The starting design was a nanobody (VHH) of 122 residues, directed against a ribosomal protein eL8/eL30/eS12/Gadd45 domain-containing protein from an unclassified Candidatus Epulonipiscium. Every structure and effect described here was computed, not measured.

Target sequence: MNKIYQLLSLSQKGRNLISGEFAAKQAVLDNKAFLVIVSKEASENTKKLFRDKCNYRNISIRIWGESSLLGKCLGKDYRVVIALTNEKLATKILSMIDEHEPIPGQSLIEK

Starting nanobody: QVQLVETGGGLVQPGGSLRLSCTASGYTFSLSYMNWVRQAPGKGLEWLSGIYPDGTRTYYVDSVKGRFTISRDNAKNTLYLQMNSLQPDDTAVYFCARLQIPSSPSDVKIYWGQGTQVTVSS

Modelled complex:
């Protein structure tokens, strides 16, 4: 089982996670979210909505995970959007999402 | 609003050391990728080092490996660059930079500090 899904399950159990598109949007608007995860399978409209709201508020967002696996780790059929509301858990999960993807700091800065 | 403020620059003799700090506000520092960048007189920007949000991975350009150490203290919202064995060609304005990594390829954003001058001279 992927460690990231295990941490998401732990976050849900500790009430450090809000899931569902409407509830996650409210968490963003209320500045309660530290990290938003939008499923790779989300519509482009959903991705754009959360990208725009998070970017405006300087909240980290990642397009990551499958909606069935996001749902399964939270005890649901599927989930498209989740919001992490605990800073330390969000920081750890973010670093794990990105650890196998190169982060192109040099190329982005030296352009 | 995002603010990044560098401190710790100054004049130092060759072989000396300095520690730069960058204090961040206006966003959740612990969720950000942070970088150090310098600009020598009349030159372009040179990326030096980067660090992951939780501090577990660090990277360096080859010219500073072994001499410079990037670190962060997420409780104090502060990024650091420890610079050892400084030489005259390290003379530059040093910037910290927050990289807002896009979930969309069209929305890359870089937030810059104002910079701090480092001068290495006999």
């Amino acid at each position: 089982m992927n460690k990231i899904y295990q941490l998401l399950s732990l976050s849900q159990k500790g009430r450090n996670l809000i899931s569902g598109e409407f509830a996650a949007k409210q968490a963003v608007l209320d500045n309660k979210a530290f990290l938003v995860i939008v499923s790779k399978e989300a519509s482009e409209n959903t991705k754009k909505l959360f990208r725009d709201k998070c970017n405006y508020r300087n909240i980290s967002i990642r397009i990551w995970g499958e909606s069935s696996l996001l749902g399964k780790c939270l005890g649901k059929d599927y989930r498209v959007v989740i919001a992490l509301t605990n800073e330390k858990l969000a920081t750890k999960i973010l670093s794990m999402i990105d650890e196998h993807e190169p982060i192109p700091g040099q190329s982005l800065i030296e352009k | 609003q995002v603010q990044l403020v560098e401190t710790g620059g100054g004049l130092v003799q060759p072989g000396g050391s300095l520690r730069l700090s960058c204090t961040a506000s206006g966003y959740t520092f612990s969720l950000s990728y942070m970088n150090w960048v310098r600009q020598a007189p009349g030159k372009g920007l040179e990326w030096l080092s980067g660090i992951y949000p939780d501090g577990t991975r660090t990277y360096y350009v080859d010219s500073v490996k072994g001499r410079f150490t990037i670190s962060r203290d997420n409780a104090k919202n502060t990024l650091y660059l420890q610079m050892n064995s400084l030489q005259p060609d390290d003379t530059a304005v040093y910037f910290c930079a927050r990289l807002q990594i896009p979930s969309s390829p069209s929305d890359v954003k870089i937030y810059w500090g104002q910079g701090t001058q480092v001068t290495v001279s006999s």

Numbering ran sequentially along each chain, without an antibody scheme. In CDR1, Leu31 lay against target Phe34, Ala90, Thr91 and Leu94, while Tyr33 hydrogen-bonded to target Asp98. CDR2 followed the target from Leu94 to Ile103, and CDR3 reached target Arg51, Asn58, Ile63 and Leu108. Framework residues Val37, Trp47 and Trp112 gathered around target Ile109.

Each step mutated the best nanobody so far, called the reference, and was compared with it.

## Step 1: Pro102

With phenylalanine in place of Pro102 in CDR3, the predicted complex was tighter. The proline had made no consistent contact, whereas the ring rested against target Asn55. A larger side chain probably let this part of the loop cover surface that had been out of reach. The mutation was carried forward.

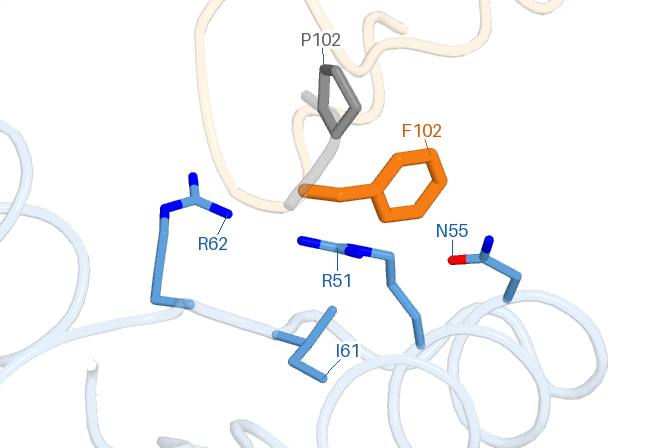
Phenylalanine in place of Pro102, with the old side chain gray, the new one orange, and target Arg51, Asn55, Ile61 and Arg62 blue. The close-ups each come from a single predicted structure, whose polar contacts are dashed; some don't hold up in repeat predictions, and the text doesn't count them.

## Step 2: Ser103

Predicted affinity with phenylalanine in place of Ser103, also in CDR3, was greatly improved. Serine had hydrogen-bonded to target Arg51 and touched Ile63. Phenylalanine gave up that bond but lay against target Lys47, Arg51, Ile61, Arg62 and Ile63, and binder Phe102 now reached Arg51 too.

Lysine and arginine carry their charges on long hydrocarbon stems, which together with isoleucines can form a good bed for an aromatic ring. That packing apparently outweighed losses elsewhere, including hydrogen bonds from binder Ser30 and Tyr52. This variant became the reference.

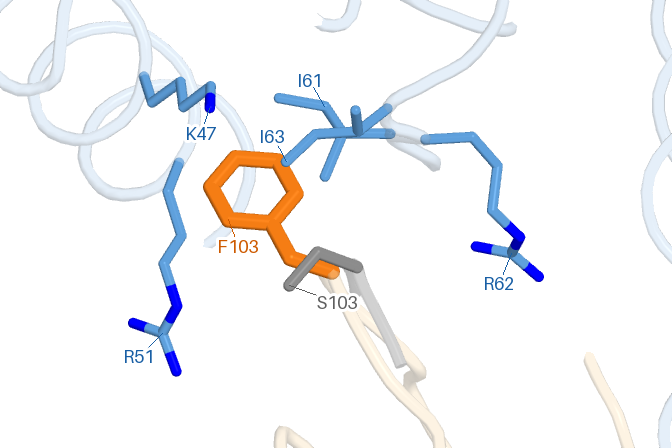
Phenylalanine in place of Ser103, beside target Lys47, Arg51, Ile61, Arg62 and Ile63.

## Step 3: Tyr33

According to the model, asparagine in place of Tyr33 in CDR1 likely diminished binding. Tyrosine had hydrogen-bonded to target Asp98 and pressed against both Asp98 and Ile103, which asparagine only grazed. An amide can donate a hydrogen bond, but this one was probably too short to span the gap. Tyr33 stayed.

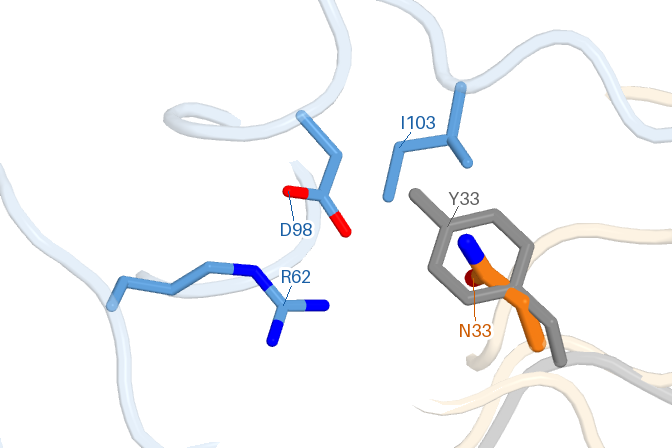
Asparagine in place of Tyr33, with target Arg62, Asp98 and Ile103.

## Step 4: Tyr52 and Pro53

Relative to the reference, asparagine in place of Tyr52 together with leucine in place of Pro53, both in CDR2, was predicted to favor complex formation. Tyrosine had hydrogen-bonded to the backbone of target Glu101 and leaned on Ile103, while asparagine kept just a faint touch on Ile103. Proline had only brushed target Leu94 in the reference, but leucine settled against Thr91 and Leu94.

Better nonpolar packing on this target helix may have paid for the lost tyrosine contacts, although neither mutation was tested alone. Both were carried forward.

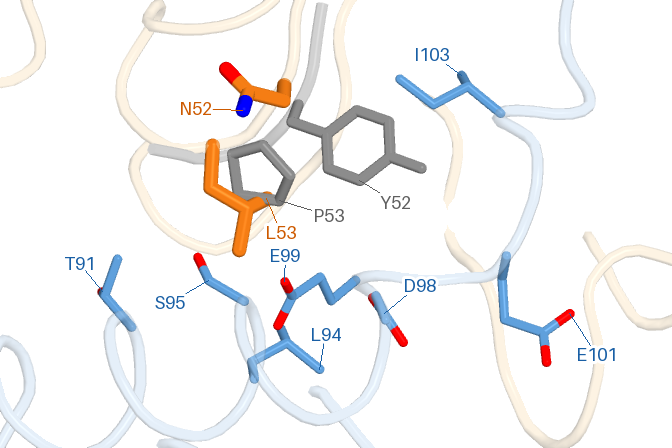
Asparagine in place of Tyr52 and leucine in place of Pro53, near target Thr91, Leu94, Glu101 and Ile103.

## Step 5: Pro105

With asparagine in place of Pro105 in CDR3, the nanobody was expected to bind about as tightly as the reference. Proline had skimmed target Glu101 and Pro104, and asparagine sat more closely against Pro104. A small added contact at the edge of an interface need not bring any benefit. The reference was kept.

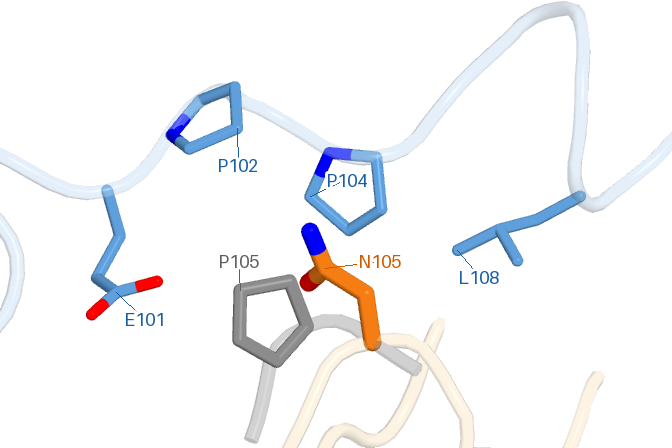
Asparagine in place of Pro105, with target Glu101, Pro102, Pro104 and Leu108.

## Step 6: Phe103

With aspartate in place of Phe103, the modelled complex showed severely impaired binding. Aspartate formed a salt bridge with target Arg51 and still touched Ile63, but the ring's packing against Lys47, Arg51, Ile61 and Arg62 was gone. An exposed salt bridge competes with water, and this one probably could not repay the loss of buried surface. The mutation was dropped.

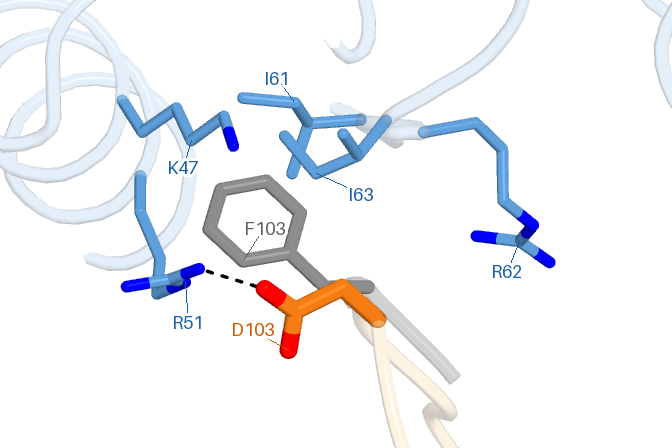
Aspartate in place of Phe103, among target Lys47, Arg51, Ile61, Arg62 and Ile63.

## Step 7: Leu53

When tryptophan was introduced in place of Leu53, the predicted complex was much weaker. Leucine had rested on target Thr91 and Leu94, whereas the indole left Thr91 and lay across Leu94, Ser95 and Asp98. It was plausibly too bulky for the leucine's niche and was displaced onto a more polar part of the helix. Leu53 was retained.

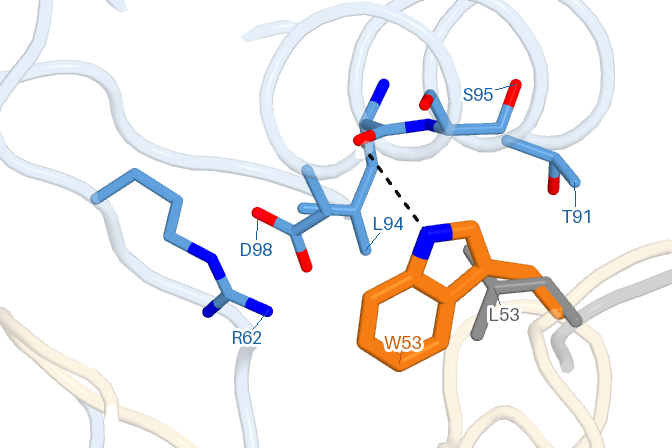
Tryptophan in place of Leu53, with target Arg62, Thr91, Leu94, Ser95 and Asp98.

## Step 8: Thr28 and Arg98

Computed affinity with asparagine in place of Thr28 in CDR1 and glutamate in place of Arg98 in CDR3 was compromised. Asparagine kept the threonine's contact with target Phe34 but not that with Glu87. Glutamate lost the arginine's hydrogen bond to target Asn58 and found no stable partner, and binder Ile101 came away from target Arg62. Either mutation could have been responsible, and neither was kept.

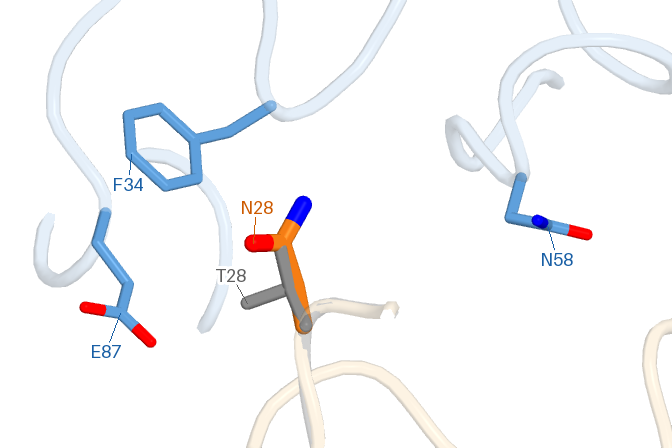
Asparagine in place of Thr28, with target Phe34, Asn58 and Glu87.

## Step 9: Lys109

By the model's account, valine in place of Lys109 in CDR3 likely had little effect on binding. Both side chains made only glancing contact with target Asn55, which suggested that this position contributed little. A new hydrogen bond from the backbone of binder Gly26 to target Asn58 brought no evident advantage. The reference stood.

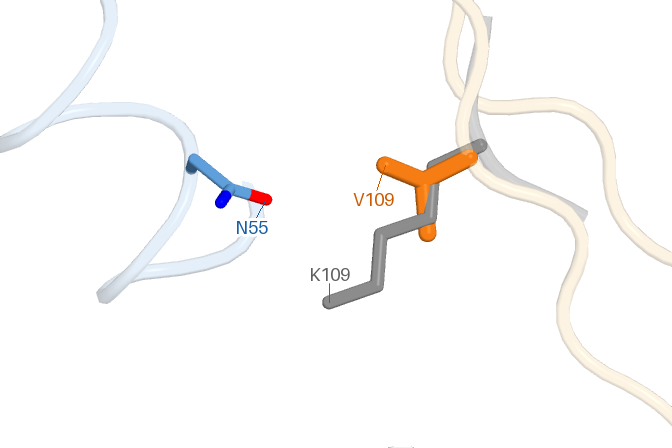
Valine in place of Lys109, near target Asn55.

## Step 10: Phe103

Compared with the reference, histidine in place of Phe103 was predicted to disfavor complex formation. Histidine kept the contact with target Ile63 but lost those with Lys47, Arg51, Ile61 and Arg62, and binder Tyr27 left target Asn58. A flat ring was apparently not enough, perhaps because imidazole is smaller and more polar than a phenyl group. Phe103 stayed.

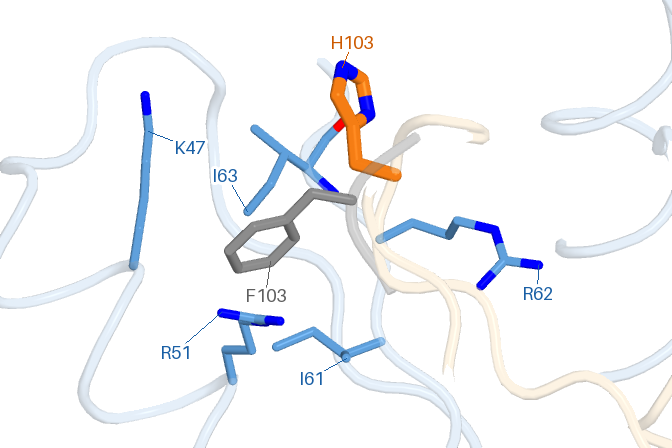
Histidine in place of Phe103, beside target Lys47, Arg51, Ile61, Arg62 and Ile63.

## Step 11: Thr28

With glycine in place of Thr28, the nanobody was expected to hold the target about as tightly as before. Glycine nearly abandoned the threonine's contacts with target Phe34 and Glu87. The neighboring binder Tyr27 gained hydrogen bonds to the backbone of target Asn31 and Lys32 and a contact with Ala33, while binder Tyr27 and Arg98 both lost their contacts with target Asn58. Gains and losses may have cancelled as the loop adjusted. The mutation was not adopted.

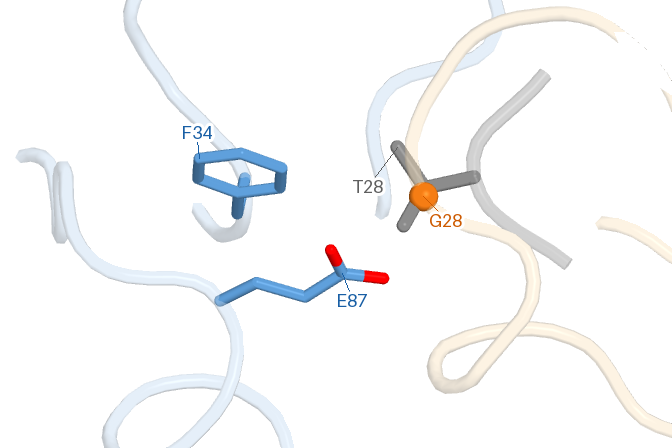
Glycine in place of Thr28, with target Phe34 and Glu87.

## Step 12: Phe102

With glutamate in place of Phe102, the computed complex showed greatly impaired binding. In the reference, the ring lay against target Arg51, Asn55 and Ile61. Glutamate made a salt bridge to Arg51 and a hydrogen bond to Asn55, yet neither it nor binder Phe103 now covered target Ile61. As in step 6, charge pairing seemed a poor exchange for nonpolar packing, and the reference was unchanged.

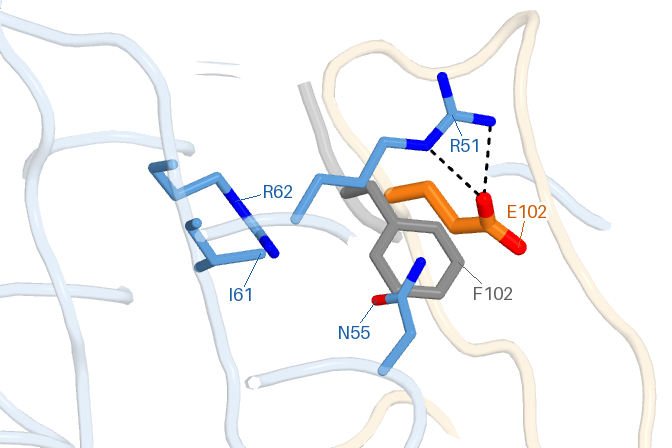
Glutamate in place of Phe102, with target Arg51, Asn55, Ile61 and Arg62.

## Step 13: Leu31 and Phe102

With phenylalanine in place of Leu31 and glycine in place of Phe102, the predicted complex was far weaker. Leu31 had fitted among target Phe34, Ala90, Thr91 and Leu94, its backbone hydrogen-bonded to Ser60, and Phe102 had covered target Arg51, Asn55 and Ile61. The variant could not be placed reliably on the target, so its contacts offered no explanation. Crowding in CDR1 and loss of the CDR3 ring were both possible causes. The pair was discarded.

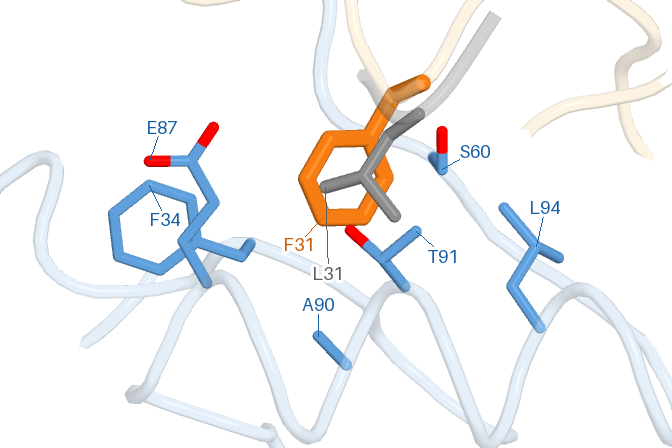
Phenylalanine in place of Leu31, with target Phe34, Ser60, Ala90, Thr91 and Leu94.

## Step 14: Thr28

Predicted affinity with methionine in place of Thr28 was reduced. Both residues lay against target Phe34 and Glu87, so the contacts did not account for the difference. Since glycine had been tolerated, the cost might have come from accommodating a long, flexible side chain. Thr28 remained.

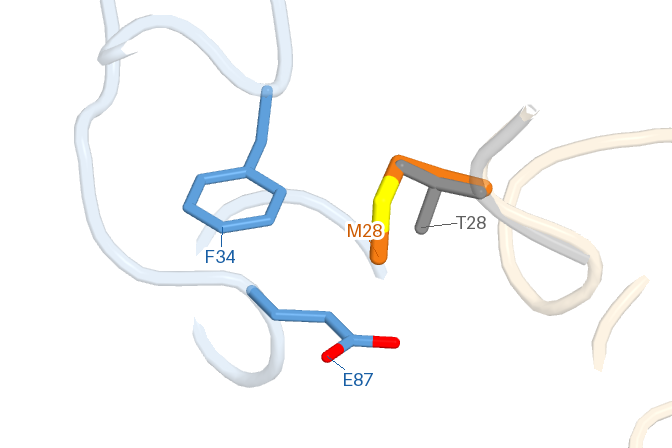
Methionine in place of Thr28, beside target Phe34 and Glu87.

## Step 15: Phe102 and Phe103

The model indicated that tyrosine in place of Phe102, combined with tryptophan in place of Phe103, likely diminished binding. Tyrosine preserved the packing against target Arg51, Asn55 and Ile61 and added a hydrogen bond to Asn55. Tryptophan held on to target Arg51 and Ile63 but lost Lys47, Ile61 and Arg62. This hinted at a poorer fit for the larger ring, though the effects were not separated. Both phenylalanines stayed.

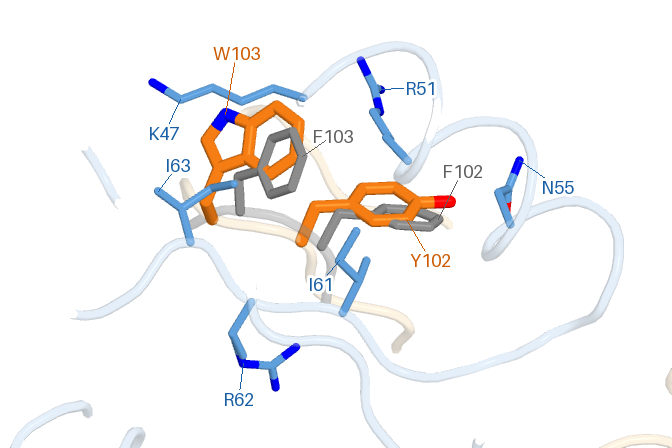
Tyrosine in place of Phe102 and tryptophan in place of Phe103, with target Lys47, Arg51, Asn55, Ile61, Arg62 and Ile63.

## Step 16: Leu53

Relative to the reference, arginine in place of Leu53 was predicted to strongly disfavor complex formation. Arginine kept the contact with target Leu94 and formed a salt bridge with Asp98, but it left Thr91 and brought its positive charge close to target Arg62. Binder Leu31 also lost its backbone bond to target Ser60 and its contact with Ala90. Repulsion and disturbed packing probably outweighed the new ion pair. The mutation was dropped.

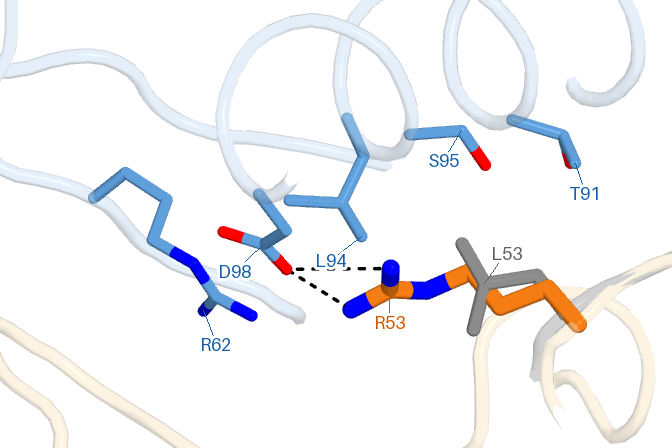
Arginine in place of Leu53, near target Arg62, Thr91, Leu94, Ser95 and Asp98.

## Step 17: Arg98 and Phe103

With tyrosine in place of Arg98 and histidine in place of Phe103, the nanobody was expected to bind much less tightly. Tyrosine made no lasting contact to replace the hydrogen bond to target Asn58, and histidine again kept only target Ile63. Binder Tyr27, Leu31 and Phe102 lost contacts as well. Histidine alone had cost less in step 10, which suggested that the mutation of Arg98 added to the damage. Neither was carried forward.

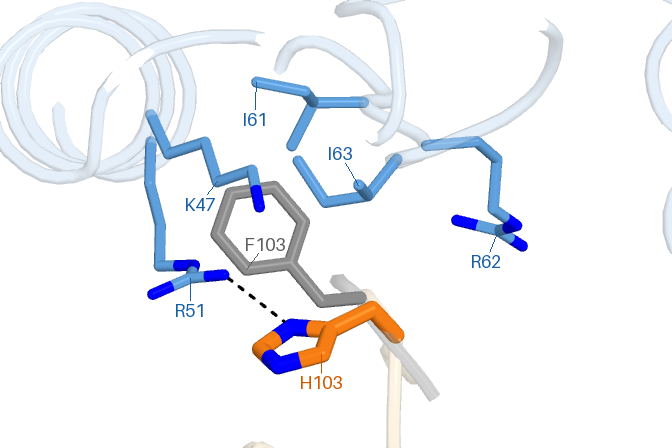
Histidine in place of Phe103, with target Lys47, Arg51, Ile61, Arg62 and Ile63.

## Step 18: Ile110

With valine in place of Ile110 in CDR3, the modelled complex showed essentially unchanged binding. Isoleucine had touched target Leu108, and valine, one carbon smaller, made no consistent contact. That touch seemed dispensable, perhaps because binder Leu99 and Val108 also covered the same target leucine. The reference was kept.

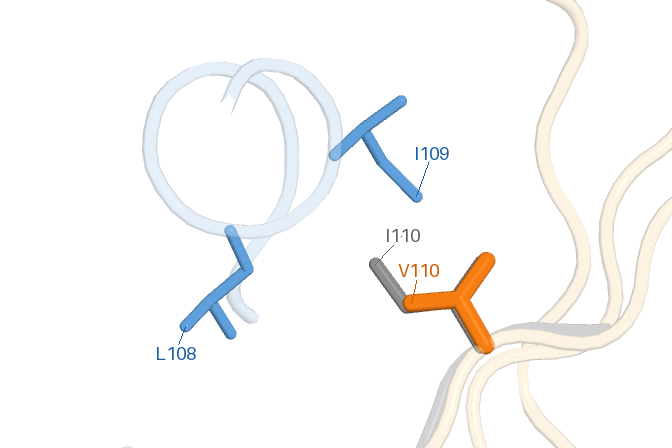
Valine in place of Ile110, near target Leu108 and Ile109.

## Step 19: Ser30 and Tyr33

When alanine was introduced in place of Ser30 and phenylalanine in place of Tyr33, the predicted complex was much weaker. Each mutation removed a hydroxyl from CDR1. Alanine lost the hydrogen bond to target Glu87, while phenylalanine stayed on target Ile103 but lost both the bond and the packing with Asp98. Hydroxyls facing these carboxylates appeared valuable, although the share of each was unknown. The pair was not adopted.

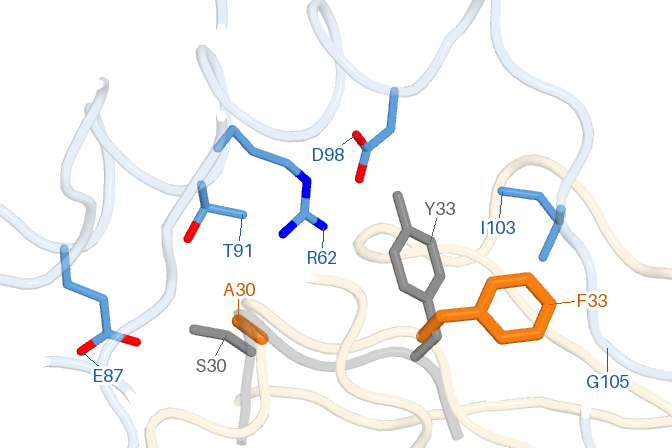
Alanine in place of Ser30 and phenylalanine in place of Tyr33, with target Glu87, Thr91, Asp98 and Ile103.

## The final design

The best design overall was the reference set in step 4. It carried asparagine in place of Tyr52, leucine in place of Pro53, and phenylalanine in place of both Pro102 and Ser103. Its interface was modelled with confidence, and its predicted binding was far better than that of the start.

Final nanobody: QVQLVETGGGLVQPGGSLRLSCTASGYTFSLSYMNWVRQAPGKGLEWLSGINLDGTRTYYVDSVKGRFTISRDNAKNTLYLQMNSLQPDDTAVYFCARLQIFFSPSDVKIYWGQGTQVTVSS

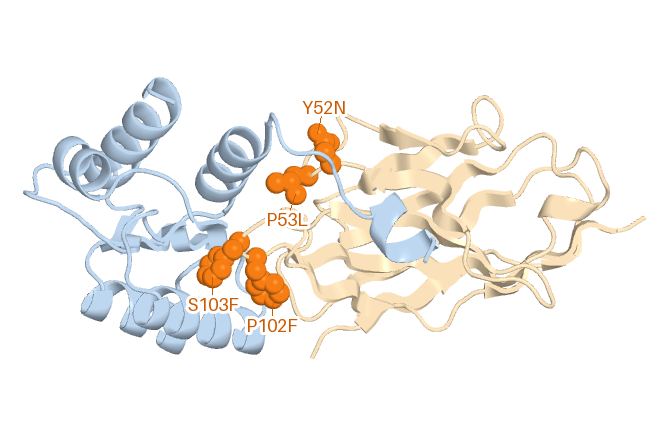
The whole final complex, with the target pale blue, the binder pale orange, and side chains that differ from the start as orange spheres.

## What the target wanted

The predictions favored phenylalanine at binder positions 102 and 103, covering target Ile61, Ile63 and the nearby basic side chains. In CDR2 they favored leucine at 53, introduced alongside Asn52, against target Thr91 and Leu94. In CDR1 they favored a tyrosine at 33 that could reach target Asp98, with Ser30 bonded to target Glu87 and Leu31 nestled by target Phe34, though Ser30 and Leu31 were only mutated in combination with other positions. Hydrogen bonds from binder Arg98 and Tyr111 to target Asn58, and framework packing around target Ile109, rounded out the interface.

The predictions argued against acidic residues at binder positions 102 and 103, histidine at 103, the tyrosine and tryptophan pair at 102 and 103, tryptophan or arginine at 53, methionine at 28, and removing the hydroxyls at 30 and 33 together. Positions 105, 109 and 110 tolerated the mutations tried without gaining from them. Although this target displayed many charges, well-fitted nonpolar side chains were consistently predicted to serve better than the salt bridges that replaced them.